The target was an O-methyltransferase from Hyphomicrobiales, possibly a single domain of the protein. Its binding site ran along the N-terminal helix and extended to a second helical segment and a strand and loop near the C-terminus.

Target sequence: MNDPSARLTQLRARVVELARVQDPYAHIFAGKEFRRDYVAGRTMVWSTLFSDIRDTTTRVLEIGSKEGRSALFWLAFFARAHLTCVDLFPADDGGRFDRNLAAHGPRLRKIVGTSIRALGSLREENAVFDFVYVDGSHQRDDVMIDCLGAWRLLRDGGVMLIDDYTWKPDNPDAERVAPAVDTFLAWHGDAEIILKSHQVAVRKRPA

Starting minibinder, 80 residues: SKELRDTLIELFATEAAQAPGDDSEEGDVDLVGMPIHEIVRHLQNAPLKQAARMAKRAVEKDPGLTDKQLFLIAPVVMYP

This is the structural model for those sequences.
Amino acid sequence: MNDPSARLTQLRARVVELARVQDPYAHIFAGKEFRRDYVAGRTMVWSTLFSDIRDTTTRVLEIGSKEGRSALFWLAFFARAHLTCVDLFPADDGGRFDRNLAAHGPRLRKIVGTSIRALGSLREENAVFDFVYVDGSHQRDDVMIDCLGAWRLLRDGGVMLIDDYTWKPDNPDAERVAPAVDTFLAWHGDAEIILKSHQVAVRKRPA
Amino acid sequence: SKELRDTLIELFATEAAQAPGDDSEEGDVDLVGMPIHEIVRHLQNAPLKQAARMAKRAVEKDPGLTDKQLFLIAPVVMYP
Repeated sequence: MNDPSARLTQLRARVVELARVQDPYAHIFAGKEFRRDYVAGRTMVWSTLFSDIRDTTTRVLEIGSKEGRSALFWLAFFARAHLTCVDLFPADDGGRFDRNLAAHGPRLRKIVGTSIRALGSLREENAVFDFVYVDGSHQRDDVMIDCLGAWRLLRDGGVMLIDDYTWKPDNPDAERVAPAVDTFLAWHGDAEIILKSHQVAVRKRPA
Repeated sequence: SKELRDTLIELFATEAAQAPGDDSEEGDVDLVGMPIHEIVRHLQNAPLKQAARMAKRAVEKDPGLTDKQLFLIAPVVMYP
């Protein structure tokens, strides 16, 4: 097969597998219950990209925690951090999350609910985060709500990482991540782009 | 590793051939020997065709790029 698009897909998958083989964090997933590997190949990128904030990140928010695969990484990588996780935890995701994260109770806060409700409650508590991972709904308006809500909670100099920027490029704009993120970036001149790829990472420049 | 480098070289060559844009190398930035954060910045700011071309050359010509650095470069071109 000489289809360039098919070859690119094969080559990208091979890069991801090569990253998995070299992953120094592979051991943290041993014995855990995950249906899908949403994190494959990403831990090497994350550990490299965020190495300079590793030891000083103490307050982490994740929207879209699901079964807790990325949550395990954030707790292992940001060893000094307390992690707040927000999700609806549909079906048996909540049970899997609880079992997967069982050893991390003192460092973990689980919020069951919609992101808009959770972000509102966190705002009322005057919560502040050093690092936020946005990985929830793929609906444009929900992504915008998540980005704006998380941004308000992010300290000056903090980092926001947003997943799935290139997800489903043929979907209508209302059903994609990219249109929301593009609009968010256009409105926020204080957002310094660290990475703009399948994931978008931005730093909030101090005022 | 050789396997990662060879895979990325082919990936970037294929991407550069497919991406729309100018085949001229005149505006390309020589990334060889640059610190990794500068490499990423130049790649992010270039059109995809040019970014893929510049990344390919960097991987081919800079023996100092570690596998960790290669994994940071890869997504900039893989997911434009």

All structures and changes in binding described here were computed from predicted interfaces, and none was measured. Initially, binder helix 1 lay against the target's N-terminal helix, meeting Leu8, Leu11, Val15 and Leu18 and forming salt bridges with Arg7, Arg12 and Arg14. Binder helix 4 reached from that same target helix to the surfaces around Met44 and Ser197.

## Candidate 1: T14L

Bearing T14L, the binder was predicted to bind with essentially unchanged strength. Thr14 had rested against target Pro4 and Leu8, whereas leucine met Arg7 and Leu8. Binder Met78 also lost its backbone hydrogen bond to target Arg12. The mutation was not retained.

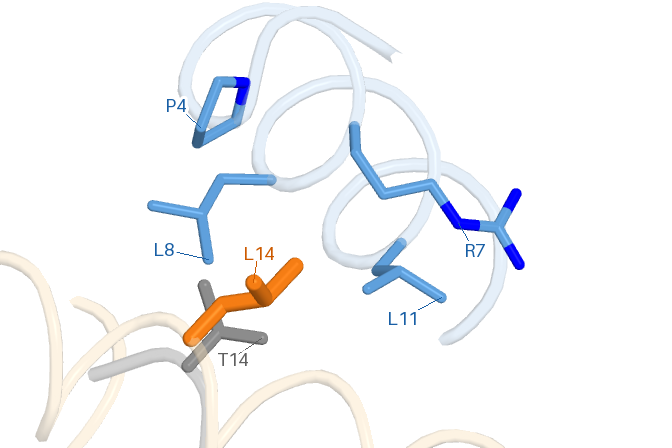
T14L near target Pro4, Arg7, Leu8 and Leu11, with the old side chain in gray, the new one in orange and target residues in blue. In every panel, a dashed line is a polar contact in that particular model; only those that persist from model to model count as bonds in the text.

## Candidate 2: T14E and Q18M

With T14E and Q18M, the modelled binder appeared to bind about as tightly as the starting design. Glu14 only grazed the target. Met18 replaced glutamine's hydrogen bond to the target Ser5 backbone with broader packing across Pro4, Ser5 and Leu8. These effects may have offset each other, and neither mutation was kept.

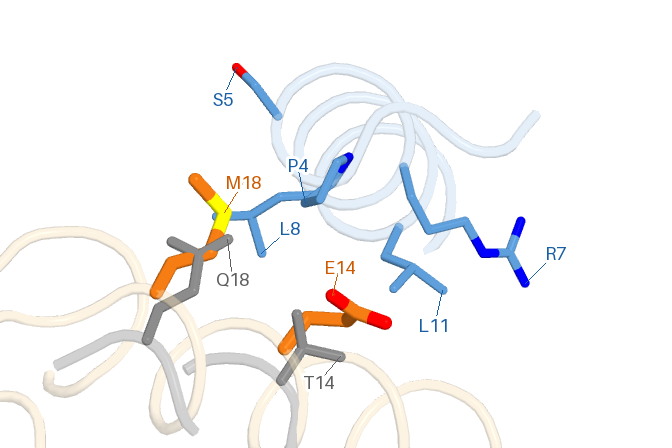
T14E and Q18M beside target Pro4, Ser5, Arg7, Leu8 and Leu11.

## Candidate 3: Y79L

The prediction for Y79L was probably no real difference in affinity. Tyr79 had made a backbone hydrogen bond with target Ser197 and leaned on His198. Leucine contacted both without that bond, suggesting that the aromatic ring was dispensable. The starting design remained the best so far.

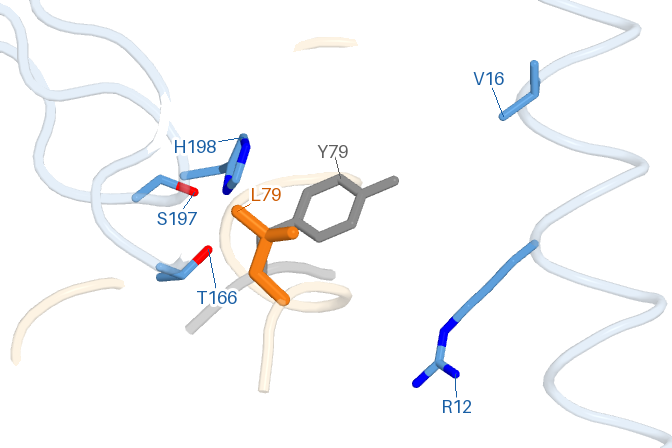
Y79L among target Arg12, Val16, Thr166, Ser197 and His198.

## Candidate 4: T7E and E10V

T7E and E10V together appeared to impair predicted binding and were discarded. Binder position 7 shifted from target Arg14 to Leu18, while Val10 kept contact with target Leu11 but could not replace glutamate's salt bridge to Arg7. The bridge between binder Glu3 and target Arg14 also disappeared. Losing these charge pairs plausibly contributed, although neither mutation was tested alone.

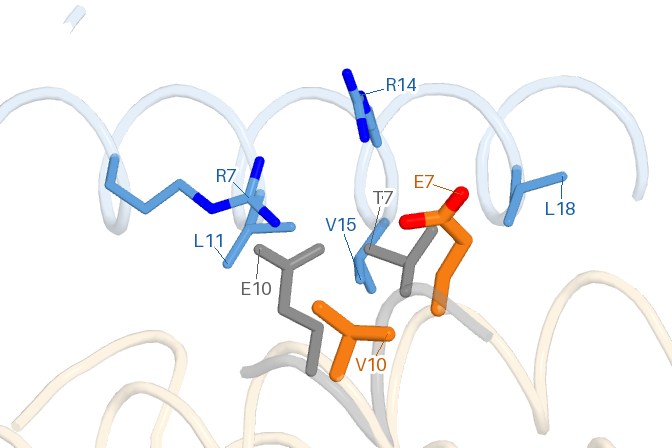
T7E and E10V along target Arg7, Leu11, Arg14, Val15 and Leu18.

## Candidate 5: S1Y

In the S1Y variant, the computed interaction was preserved. Tyrosine lay against target Gln22, which serine had scarcely reached, but binder Asp67 lost its hydrogen bond to that residue and Met78 its bond to target Arg12. The trade appeared even, and Ser1 stayed.

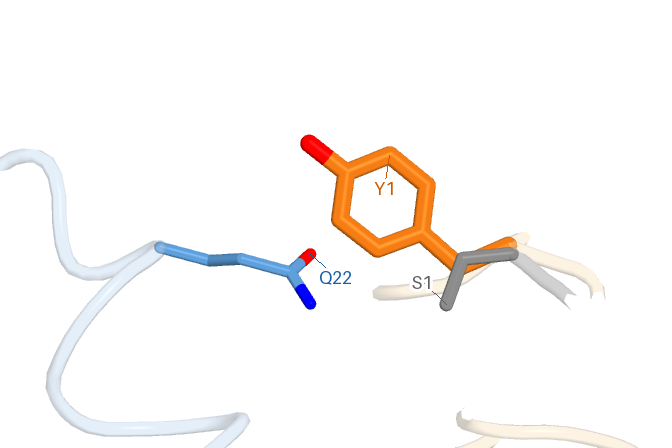
S1Y next to target Gln22.

## Candidate 6: L8V

Carrying L8V, the binder was expected to bind like the best design so far. The shorter side chain largely withdrew from target Val15, which binder Phe71 and Met78 still covered, perhaps explaining the tolerance. The mutation was not adopted.

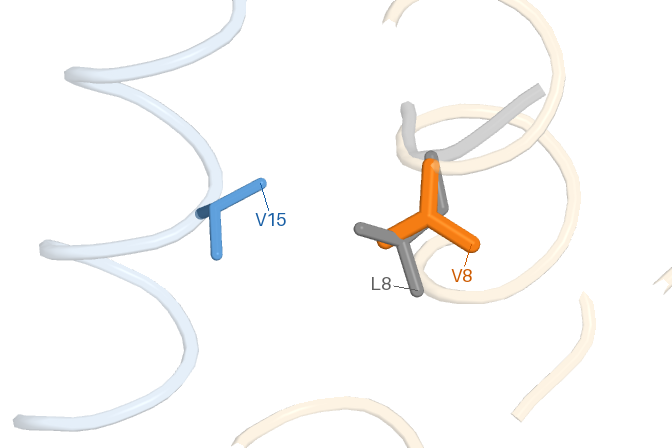
L8V opposite target Val15.

## Candidate 7: E15Y

Bearing E15Y, the binder showed about the same predicted binding strength. Tyrosine maintained contact with target Leu8 and exchanged the salt bridge to Arg12 for a hydrogen bond. A neutral polar partner therefore seemed sufficient for this arginine, but the design kept Glu15.

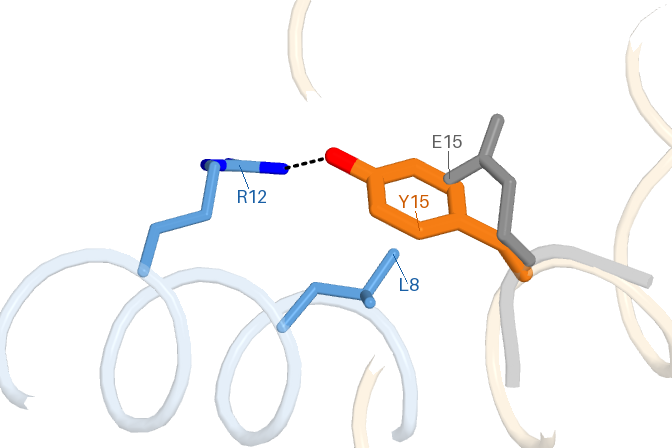
E15Y with target Leu8 and Arg12.

## Candidate 8: E10Q and V40I

With E10Q and V40I, the binder appeared to bind just as tightly in the model. Gln10 still touched target Leu11 and engaged Arg7 through a hydrogen bond instead of a salt bridge. Binder position 40 remained marginal, brushing target Ile194 as valine and Leu195 as isoleucine. Neither mutation was carried forward.

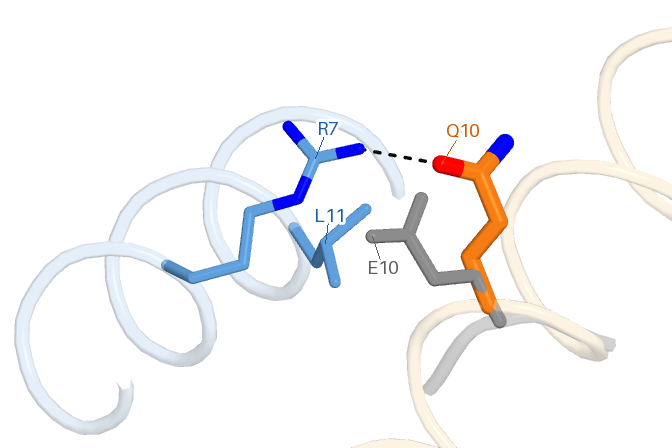
E10Q beside target Arg7 and Leu11.

## Candidate 9: E10I and F71A

The prediction for E10I with F71A was a probable large loss in affinity. The variant could not be placed reliably on the target, so its contacts were unknown. Phe71 had spanned target Val15, Leu18, Ala19, Gln22 and Met44, a mostly nonpolar patch too broad for alanine to cover. Isoleucine, in turn, could not pair with the charge of target Arg7. Either change could have contributed, and both were rejected.

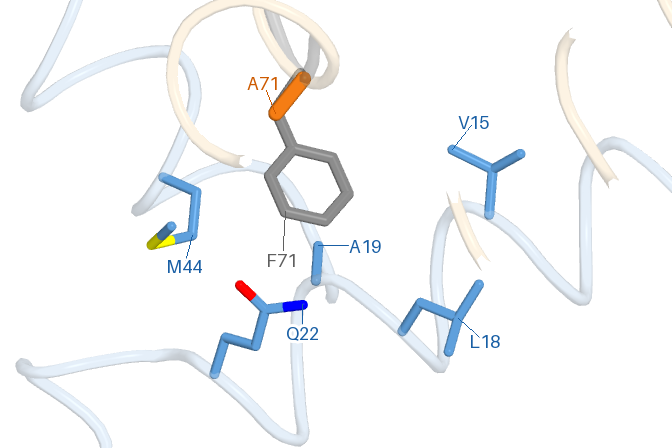
F71A, with the variant laid onto the earlier design's pose, near target Val15, Leu18, Ala19, Gln22 and Met44.

## Candidate 10: L11Q and D67P

L11Q and D67P appeared to weaken modelled binding and were dropped. Binder Gln11 retained contact with target Leu11 but lost Arg12, and Pro67 gave up aspartate's hydrogen bond to target Gln22. An amide may have suited the leucine-rich surface poorly, or proline may have altered binder helix 4; the pair did not separate these possibilities.

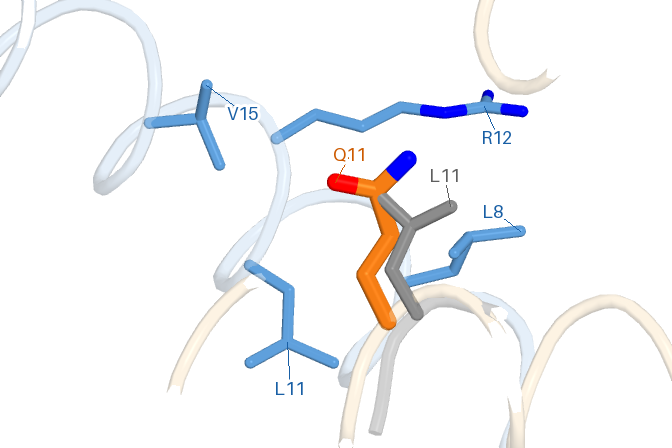
L11Q among target Leu8, Leu11, Arg12 and Val15.

## Candidate 11: Y79M

In the Y79M variant, the predicted interaction was largely unchanged. Methionine contacted target Arg12 instead of Ser197 and His198, while binder Leu11 lost its contact with that arginine and Met78 its hydrogen bond to it. Position 79 again seemed permissive, and the starting design stood.

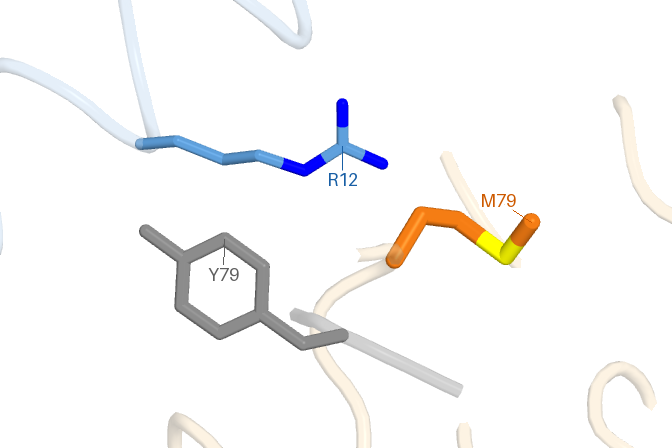
Y79M near target Arg12, with the old binder laid onto the new pose.

## Candidate 12: K68L and Y79T

Carrying K68L and Y79T, the binder was predicted to bind better than the best design so far. Lys68 had hardly engaged the target, whereas leucine settled against Pro24 and Met44 and made a backbone hydrogen bond with Thr48. Thr79 formed a hydrogen bond with target Ser197, although binder Asp67 and Met78 lost their bonds to the target. Leucine plausibly suited its nonpolar neighbors better than charged lysine, but its contribution was not isolated. Both mutations were carried forward.

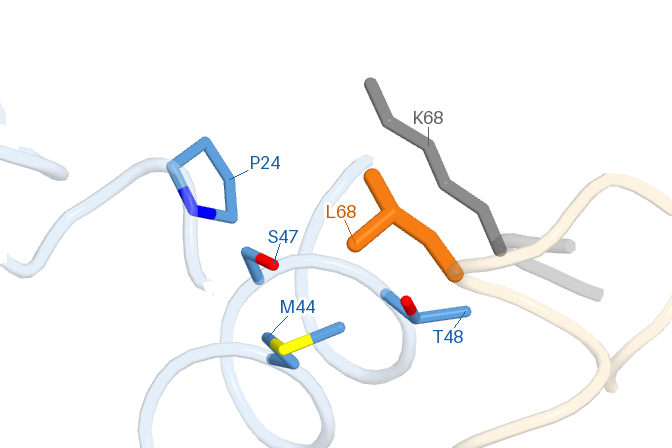
K68L with target Pro24, Met44, Ser47 and Thr48.

## Candidate 13: Q18S and P75I

Bearing the further mutations Q18S and P75I, the binder was computed to bind more strongly than candidate 12. Local contacts did not explain this: Ser18 largely released target Pro4, and Ile75, like the proline before it, only skimmed target Val45 and Ser197. Elsewhere, binder His37, Asp67 and Phe71 gained contacts with target Leu49, Gln22 and Val45, respectively, while Leu68 and Thr79 of the binder lost their hydrogen bonds. The binder may have shifted slightly. Both mutations were retained.

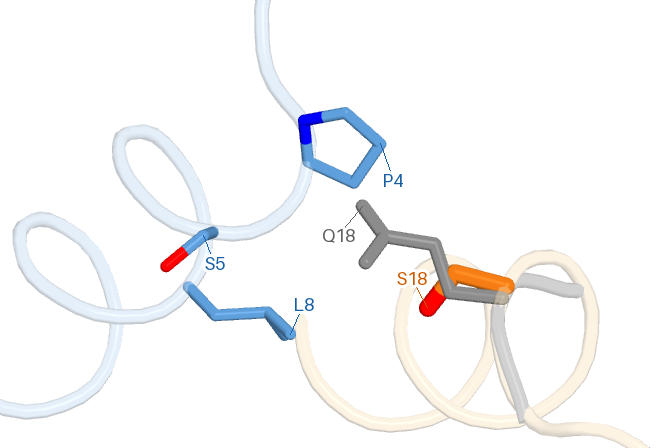
Q18S near target Pro4, Ser5 and Leu8.

## Candidate 14: H37Y

With H37Y, the modelled binder appeared to bind far less tightly than candidate 13. Histidine, in binder helix 2, had rested on target Leu49 and hydrogen-bonded to its backbone. Tyrosine instead bonded to target Glu192 and touched Ile194. The longer side chain probably could not reproduce the original geometry, and its new contacts apparently did not compensate. His37 was kept.

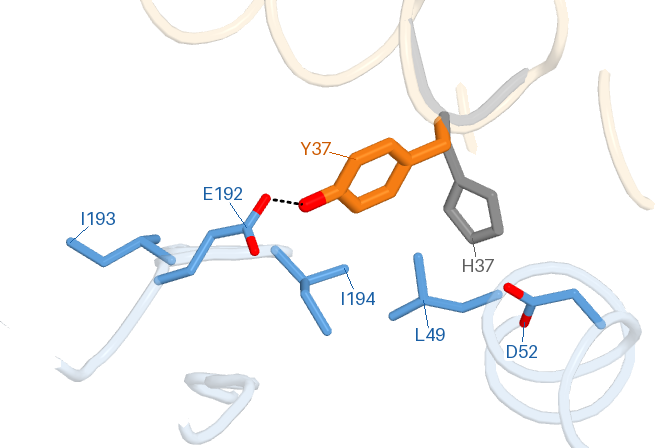
H37Y among target Leu49, Asp52, Glu192, Ile193 and Ile194.

## Candidate 15: I75D

The prediction for I75D was a probable gain in affinity over candidate 13. Where isoleucine had made little contact, aspartate formed a salt bridge with target Arg42, a hydrogen bond with Ser197 and a packing contact with Val45. A short acidic side chain seemed well matched to these polar partners. Binder Leu68 also recovered its backbone hydrogen bond with target Thr48. The mutation was adopted.

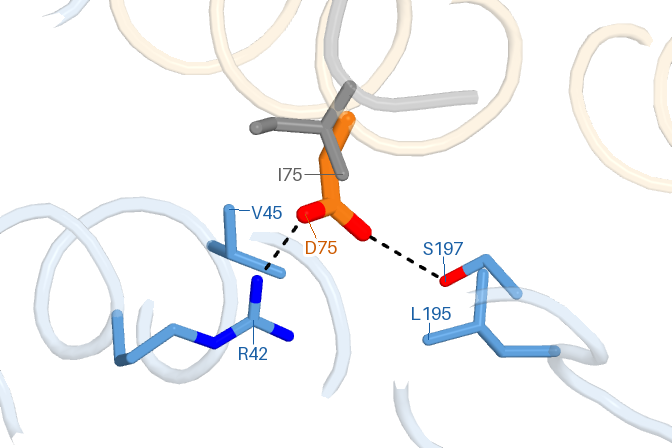
I75D beside target Arg42, Val45, Leu195 and Ser197.

## Resulting design and target preferences

Candidate 15 was the best design overall, with far better predicted binding than the start, from which it differed by Q18S, K68L, P75D and Y79T.

Final sequence: SKELRDTLIELFATEAASAPGDDSEEGDVDLVGMPIHEIVRHLQNAPLKQAARMAKRAVEKDPGLTDLQLFLIADVVMTP

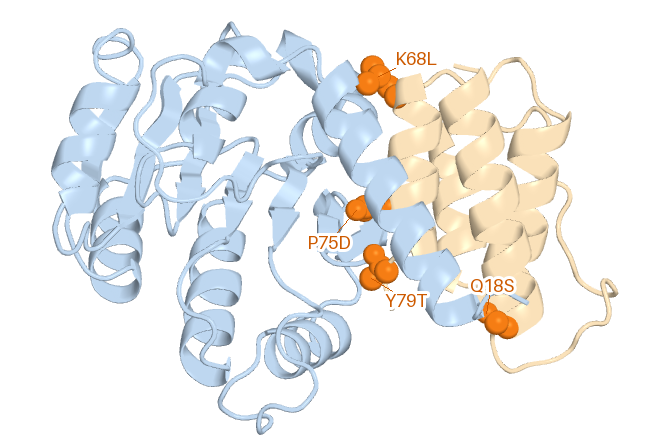
The whole final complex, with the target in pale blue, the binder in pale orange and side chains that differ from the start as orange spheres.

The predictions favored nonpolar packing bordered by polar partners for the target's arginines. On binder helix 4, this meant a large hydrophobic residue at position 71, leucines at 68 and 72, and aspartate at 75 facing target Arg42. On helix 1, the favored designs kept nonpolar Leu11 and glutamates at 3, 10 and 15, with neutral hydrogen-bonding residues tolerated at the latter two. On helix 2, histidine was preferred at 37, and Gln44 bonded to the target backbone at Ile194 and Lys196. Binder positions 1, 8, 14, 18 and 79 accepted the alternatives tried. The predictions argued against tyrosine at 37 and, with less certainty because those mutations came in pairs, against truncating Phe71, making position 10 nonpolar, or introducing Glu7, Gln11 or Pro67 into the binder.